The target was glutathione transferase from Moniliophthora roreri.

Target sequence: MMNSRLALEATETHRKATAGRIHQLAFTPEQELAAVTGFLASLTHNIIPSSVDPLLSIDPQLVLEFDTRATRVAEAVEEMVHDVWTNNPVVFYSKYHSAGCREIKRQLASFHLQPPPTIIDVDIRGDSKVLTPMLFRLTSLTQLPILLVGGEPVGTLEEIREKVLSGELQQKIQESGAVIGGGKKRGGRKIDM

Starting minibinder sequence: SREELREHFERRIPLLREERERAVRAYRRNGGDEEARREFLEFNRGYREIMRVLARALEELDQ

All structures and changes in binding described here were predicted by computation, and none was confirmed by experiment.

In the first round, E21R was predicted to give a far poorer binder than the starting design, which served as the reference. On the binder's first helix, E21 had rested against target P49 and S50 and hydrogen-bonded to the side chain and backbone of S50. The variant could not be placed reliably, perhaps because the longer, positive arginine cannot accept hydrogen bonds as glutamate does.

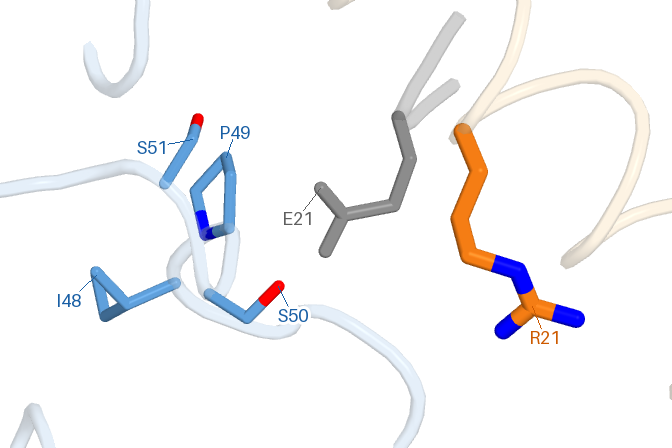
E21R beside target I48, P49, S50 and S51, with the old side chain in gray, the new one in orange and target residues in blue. Each close-up shows one of several predicted models, with close polar atoms joined by dashes; only those that persist from model to model count as bonds in the text.

In the model, E21Y appeared to leave the design much worse at binding. Again, no dependable arrangement of the complex emerged. Since tyrosine is uncharged, the two results together suggested that the target loop around S50 needed the shape or hydrogen bonding of glutamate, beyond the mere absence of positive charge. E21 was retained.

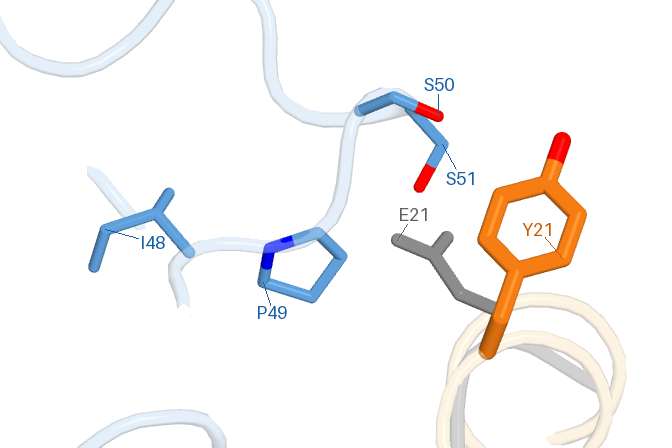
E21Y beside target I48, P49, S50 and S51.

F40M probably impaired binding severely. On the binder's second helix, F40 had packed against Q61 and L62 in a target helix, whereas the methionine variant had no well-defined binding mode. Methionine is also hydrophobic, but its flexible chain may have been a poor substitute for a broad, rigid ring.

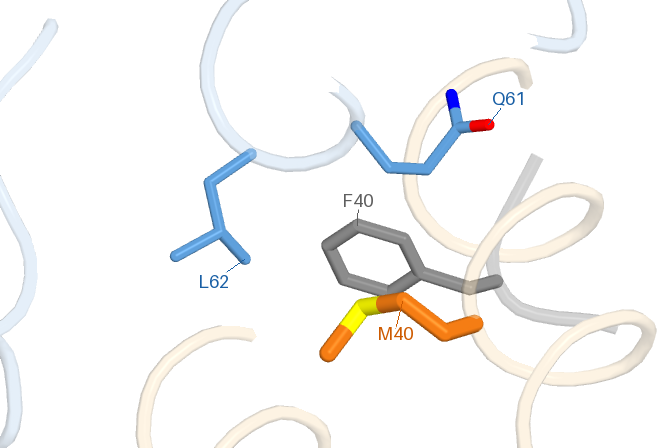
F40M with target Q61 and L62.

Relative to the reference, F9Y seemed to leave predicted complex formation essentially unaffected. Neither phenylalanine nor tyrosine at this first-helix position made a persistent contact with the target, so the added hydroxyl presumably had little to gain or disturb. The mutation was not carried forward.

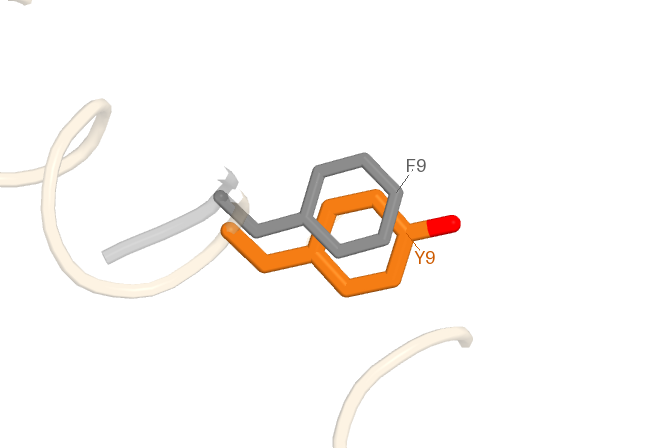
F9Y, with no target residue near enough to be drawn.

Once I13T was in the sequence, the computed affinity was far lower. Threonine still lay against target H45, as the first-helix isoleucine had, although binder R48 lost its contact with target L43. A smaller, more polar side chain may have covered the histidine less effectively, but the contacts alone did not account for so large a loss.

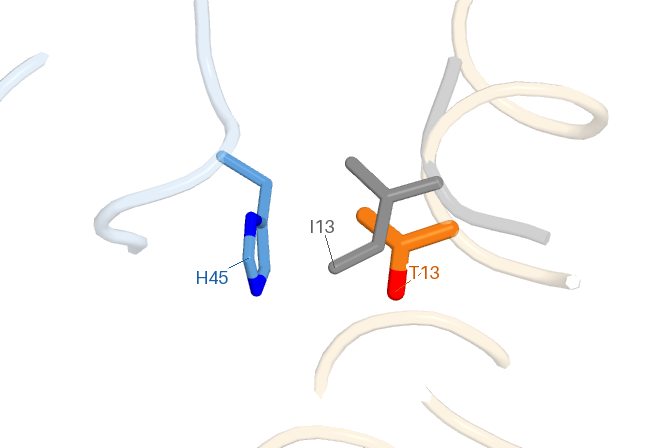
I13T next to target H45.

The next round introduced Y47T. Relative to the reference, the predicted affinity was lowered. Y47, on the binder's second helix, had only grazed target H45 and N46, and threonine made no lasting contact. Elsewhere, binder E34 gained a salt bridge with target R69, and binder R48 exchanged target L43 for F39. The tyrosine may have supported the interface more than its light contacts implied.

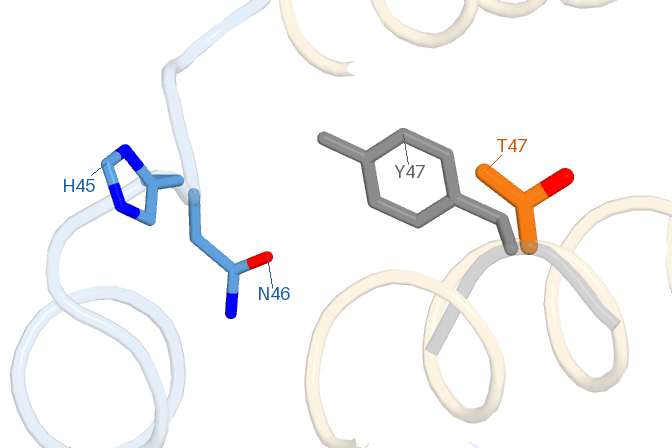
Y47T near target H45 and N46.

Against the reference, F40M+L41S+R52K was predicted to yield a much poorer binder. These second-helix residues had all engaged the target: F40 lay against Q61 and L62, L41 against Q61 and D67, and R52 formed a salt bridge with E65. The variant's position on the target was uncertain. Because F40M had been very damaging alone, the effects of the other two mutations could not be judged.

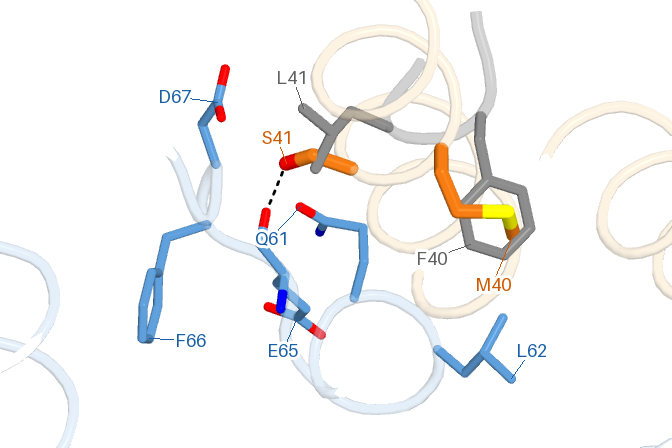
L41S and F40M with target Q61, L62, E65, F66 and D67.

As modelled, Y27W+R48E+M51A appeared to make the design far worse at binding. Binder Y27, on the first helix, had hydrogen-bonded to target D59 and packed against D59, Q61 and L62. On the second helix, R48 had contacted target L43 and paired with E65, while M51 lay against target H45. No reliable complex was obtained. Repulsion between the new glutamate and target E65 was a plausible cause, as were the bulk of tryptophan and the short reach of alanine.

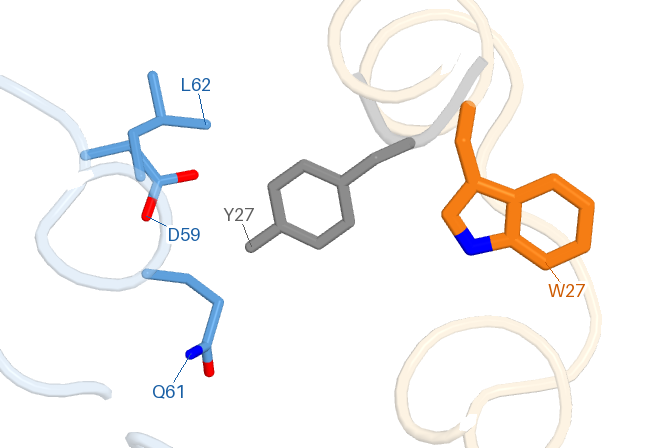
Y27W with target D59, Q61 and L62, shown with the variant superimposed on the earlier design's pose.

F40I probably weakened binding to a large degree. The variant, which lacked the ring that had covered target Q61 and L62, could not be positioned with confidence. With both a flexible and a branched replacement faring badly, hydrophobicity alone seemed insufficient at binder position 40, and the flat aromatic surface was likely to matter.

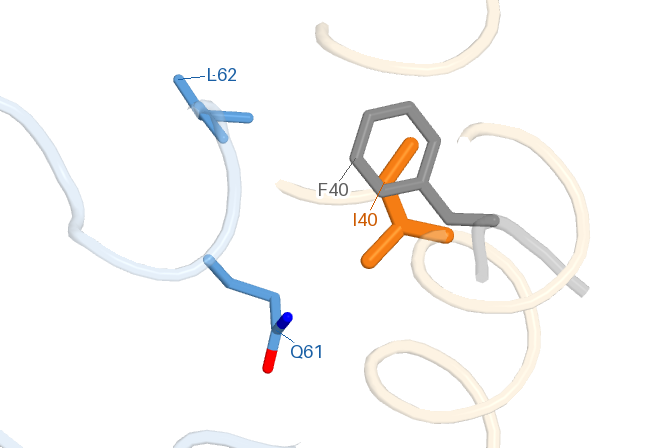
F40I with target Q61 and L62.

L16N+G32N+G46K seemed neither to favor nor to disfavor complex formation in the model. Binder positions 16 and 46, one on each helix, had no stable target contact before or after. Position 32, in the connecting loop, brushed target R69 as either residue. Binder G31 gained a backbone hydrogen bond to R69 without evident benefit, and the starting design remained the reference.

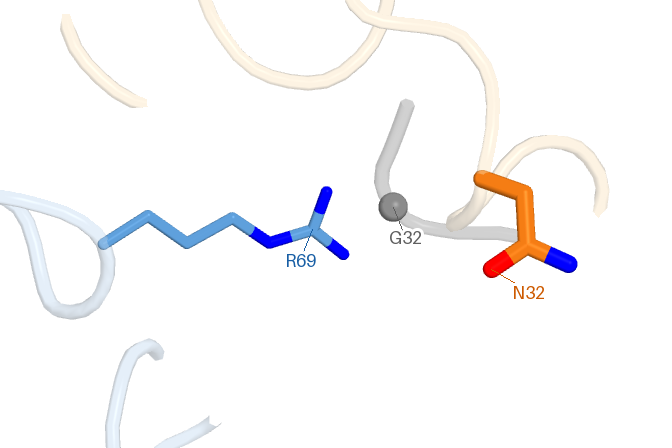
G32N near target R69.

With R2K+R28L+E49R in the sequence, the expected affinity was higher, and this variant became the reference. On the first helix, R28 had hydrogen-bonded to the side chain and backbone of target S51, whereas leucine only skimmed S51 and D59. Binder positions 2 and 49 made no sustained target contact in either design. Binder E34 gained a salt bridge with target R69, and binder R48 lost contact with target L43. Both shifts had also accompanied the unfavorable Y47T, so the contacts did not readily explain the gain, and no single mutation could be credited.

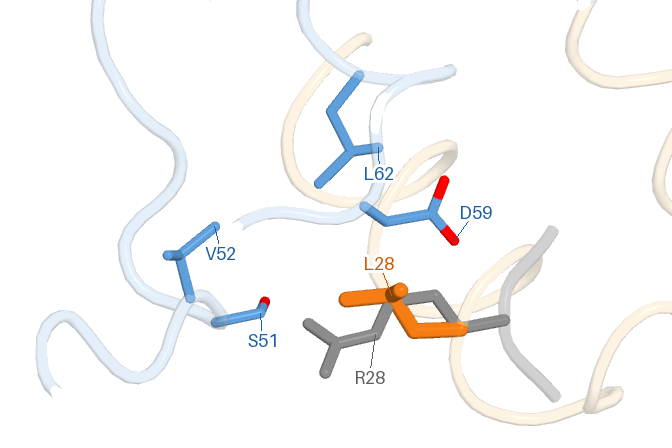
R28L with target S51, V52, D59 and L62.

The following round combined R17L+R20E+L41E. Relative to the new reference, the computed affinity was sharply lowered. On the first helix, R17 had lain against target H45 and I47, while R20 contacted target F39 and hydrogen-bonded to the backbone of L62. The variant had no trustworthy placement. Glutamate at position 20 could not have donated a hydrogen bond, and at position 41 it would have put negative charge where leucine had met target Q61 and the acidic D67. Either change may have contributed.

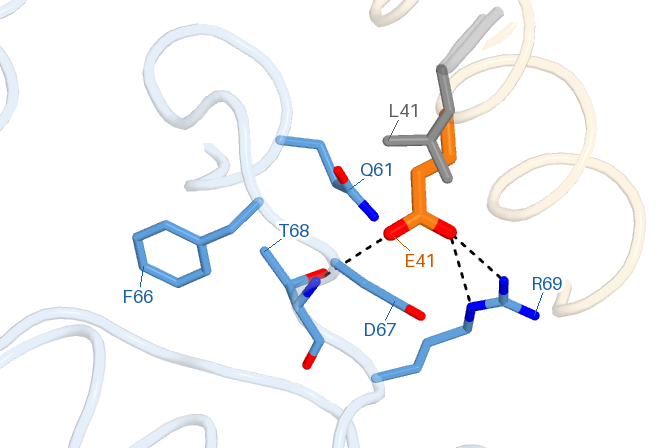
L41E with target Q61, F66, D67, T68 and R69.

Y27I+R48H+R52I was predicted to produce a far poorer binder than the reference. I27 lost the tyrosine's hydrogen bond and packing with target D59 and scarcely reached L62. H48 contacted target L43 and hydrogen-bonded to E65, but I52, while still touching L43, gave up the salt bridge to E65. The binder also shifted: its R37 changed partner from target D67 to D59, and its L28 and G31 engaged target S51 and R69, respectively. These new contacts apparently did not offset the losses.

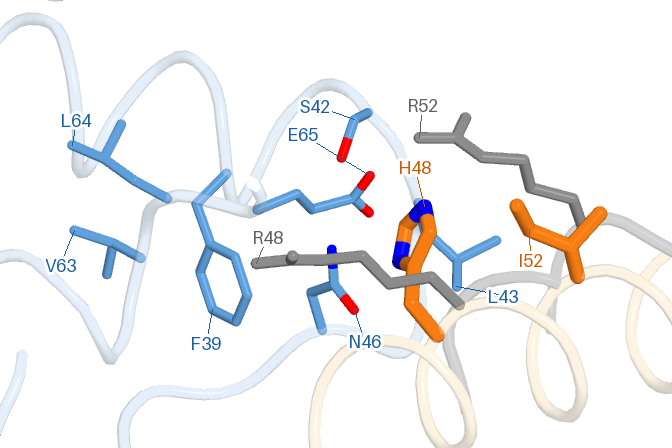
R48H and R52I with target residues including F39, L43 and E65.

In the model, R17M+E34H+R37N appeared to leave the design no better or worse at binding. Methionine preserved the packing against target H45 and I47. On the second helix, H34 replaced a salt bridge to target R69 with a hydrogen bond and packing, and N37 replaced one to target D67 with a hydrogen bond. Removing the positive charge of binder R37 from beside R69 may have compensated for the lost ion pairs. The reference was unchanged.

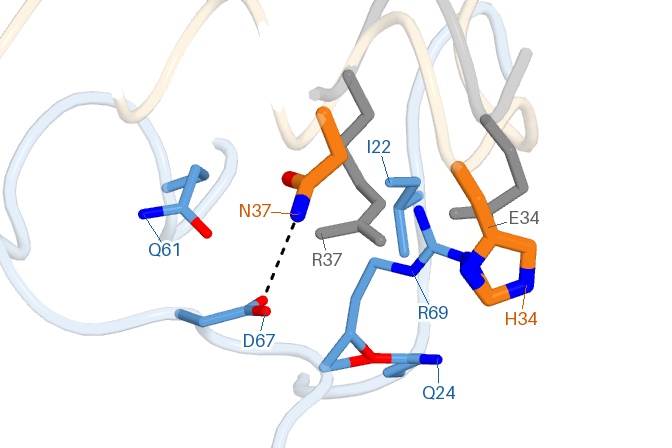
R37N and E34H with target I22, Q24, Q61, D67 and R69.

I13A+R17E+L28F probably impaired binding greatly. Binder A13 hardly reached target H45, and E17 kept contact with target I47 but lost H45. Binder F28 settled against target L62 and binder F9 against H45, without rescuing the design. Poorer coverage of the histidine by positions 13 and 17 would agree with the I13T result, although the three mutations were not separated.

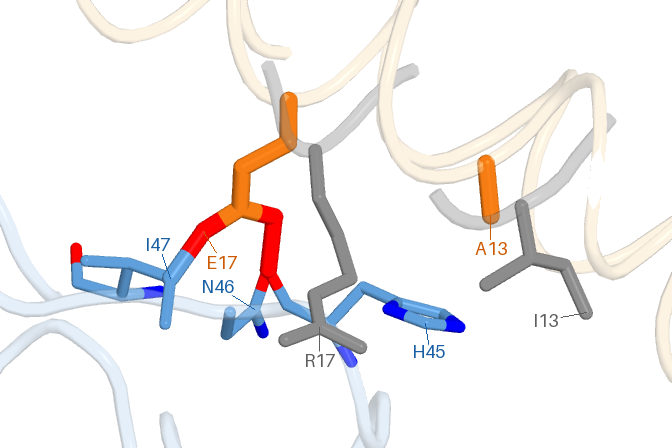
R17E and I13A with target H45, N46 and I47.

Relative to the reference, E21Q+G32S+R52Y seemed to disfavor the modelled complex. Binder Q21 still touched target P49 but lost the packing and hydrogen bonds with S50, despite resembling glutamate in shape. Y52 forfeited the salt bridge to target E65 and only grazed L43, while S32, like glycine, made marginal contact with target R69. The lost polar interactions at positions 21 and 52 were the likeliest causes.

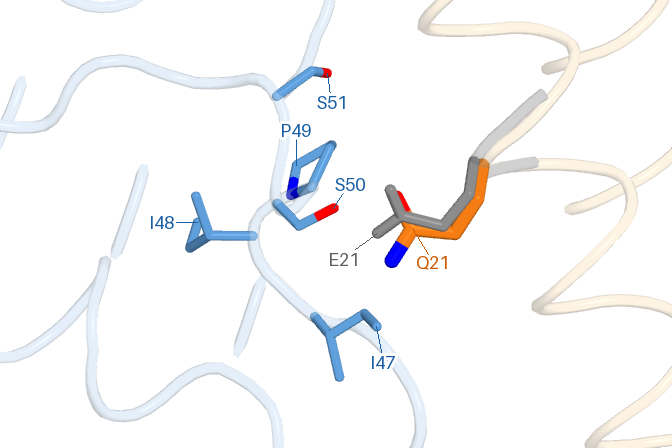
E21Q with target I47, I48, P49, S50 and S51.

Once R17Q was introduced, the predicted affinity was higher, and the mutation was kept. In the reference, binder R17 had packed against target H45 and I47. Glutamine retained the I47 contact and hydrogen-bonded to the backbone of H45, as arginine had in the starting design. A shorter, neutral amide may have made this bond at less cost in flexibility and desolvation.

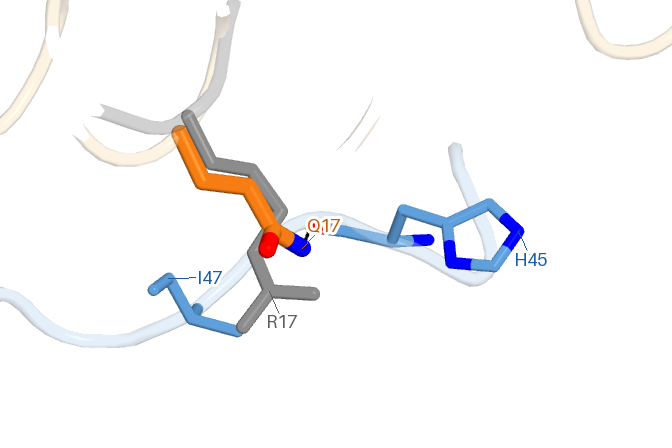
R17Q with target H45 and I47.

The best design overall carried R2K+R17Q+R28L+E49R. It was predicted to bind better than the starting design, and its interface was modelled with confidence.

Final sequence: SKEELREHFERRIPLLQEERERAVRAYLRNGGDEEARREFLEFNRGYRRIMRVLARALEELDQ

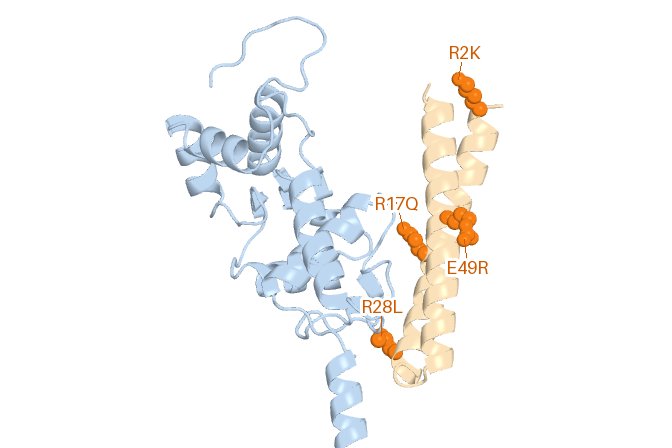
The whole final complex, with the target in pale blue, the binder in pale orange and the side chains that differ from the start as orange spheres.

Taken together, the predictions favored a first helix that met the target loop from H45 to S51 with both packing and hydrogen bonds. Isoleucine suited binder position 13, against H45, and glutamine suited position 17, where it reached the backbone of the same residue. Position 21 called for glutamate, which in the final design bonded to both S50 and S51. Around target Q61 and L62, the favored surface was hydrophobic and aromatic, formed by binder V24, Y27, F40 and L41, with the clearest evidence for phenylalanine at position 40. Binder R20 and M51 added contacts with target F39 and H45, respectively.

Salt bridges joined binder E34, R37 and R48 to target R69, D67 and E65, although hydrogen-bonding replacements at positions 34 and 37 were tolerated in one combination. Binder positions 2, 9, 16, 28, 32, 46 and 49 also accommodated change. The predictions argued against arginine or tyrosine at position 21, aliphatic substitutes for F40, and threonine in place of I13 or Y47. Less firmly, because the mutations came in groups, they also argued against replacing Y27, or placing acidic residues at binder positions 17, 20, 41 and 48, the last two of which faced acidic side chains on the target.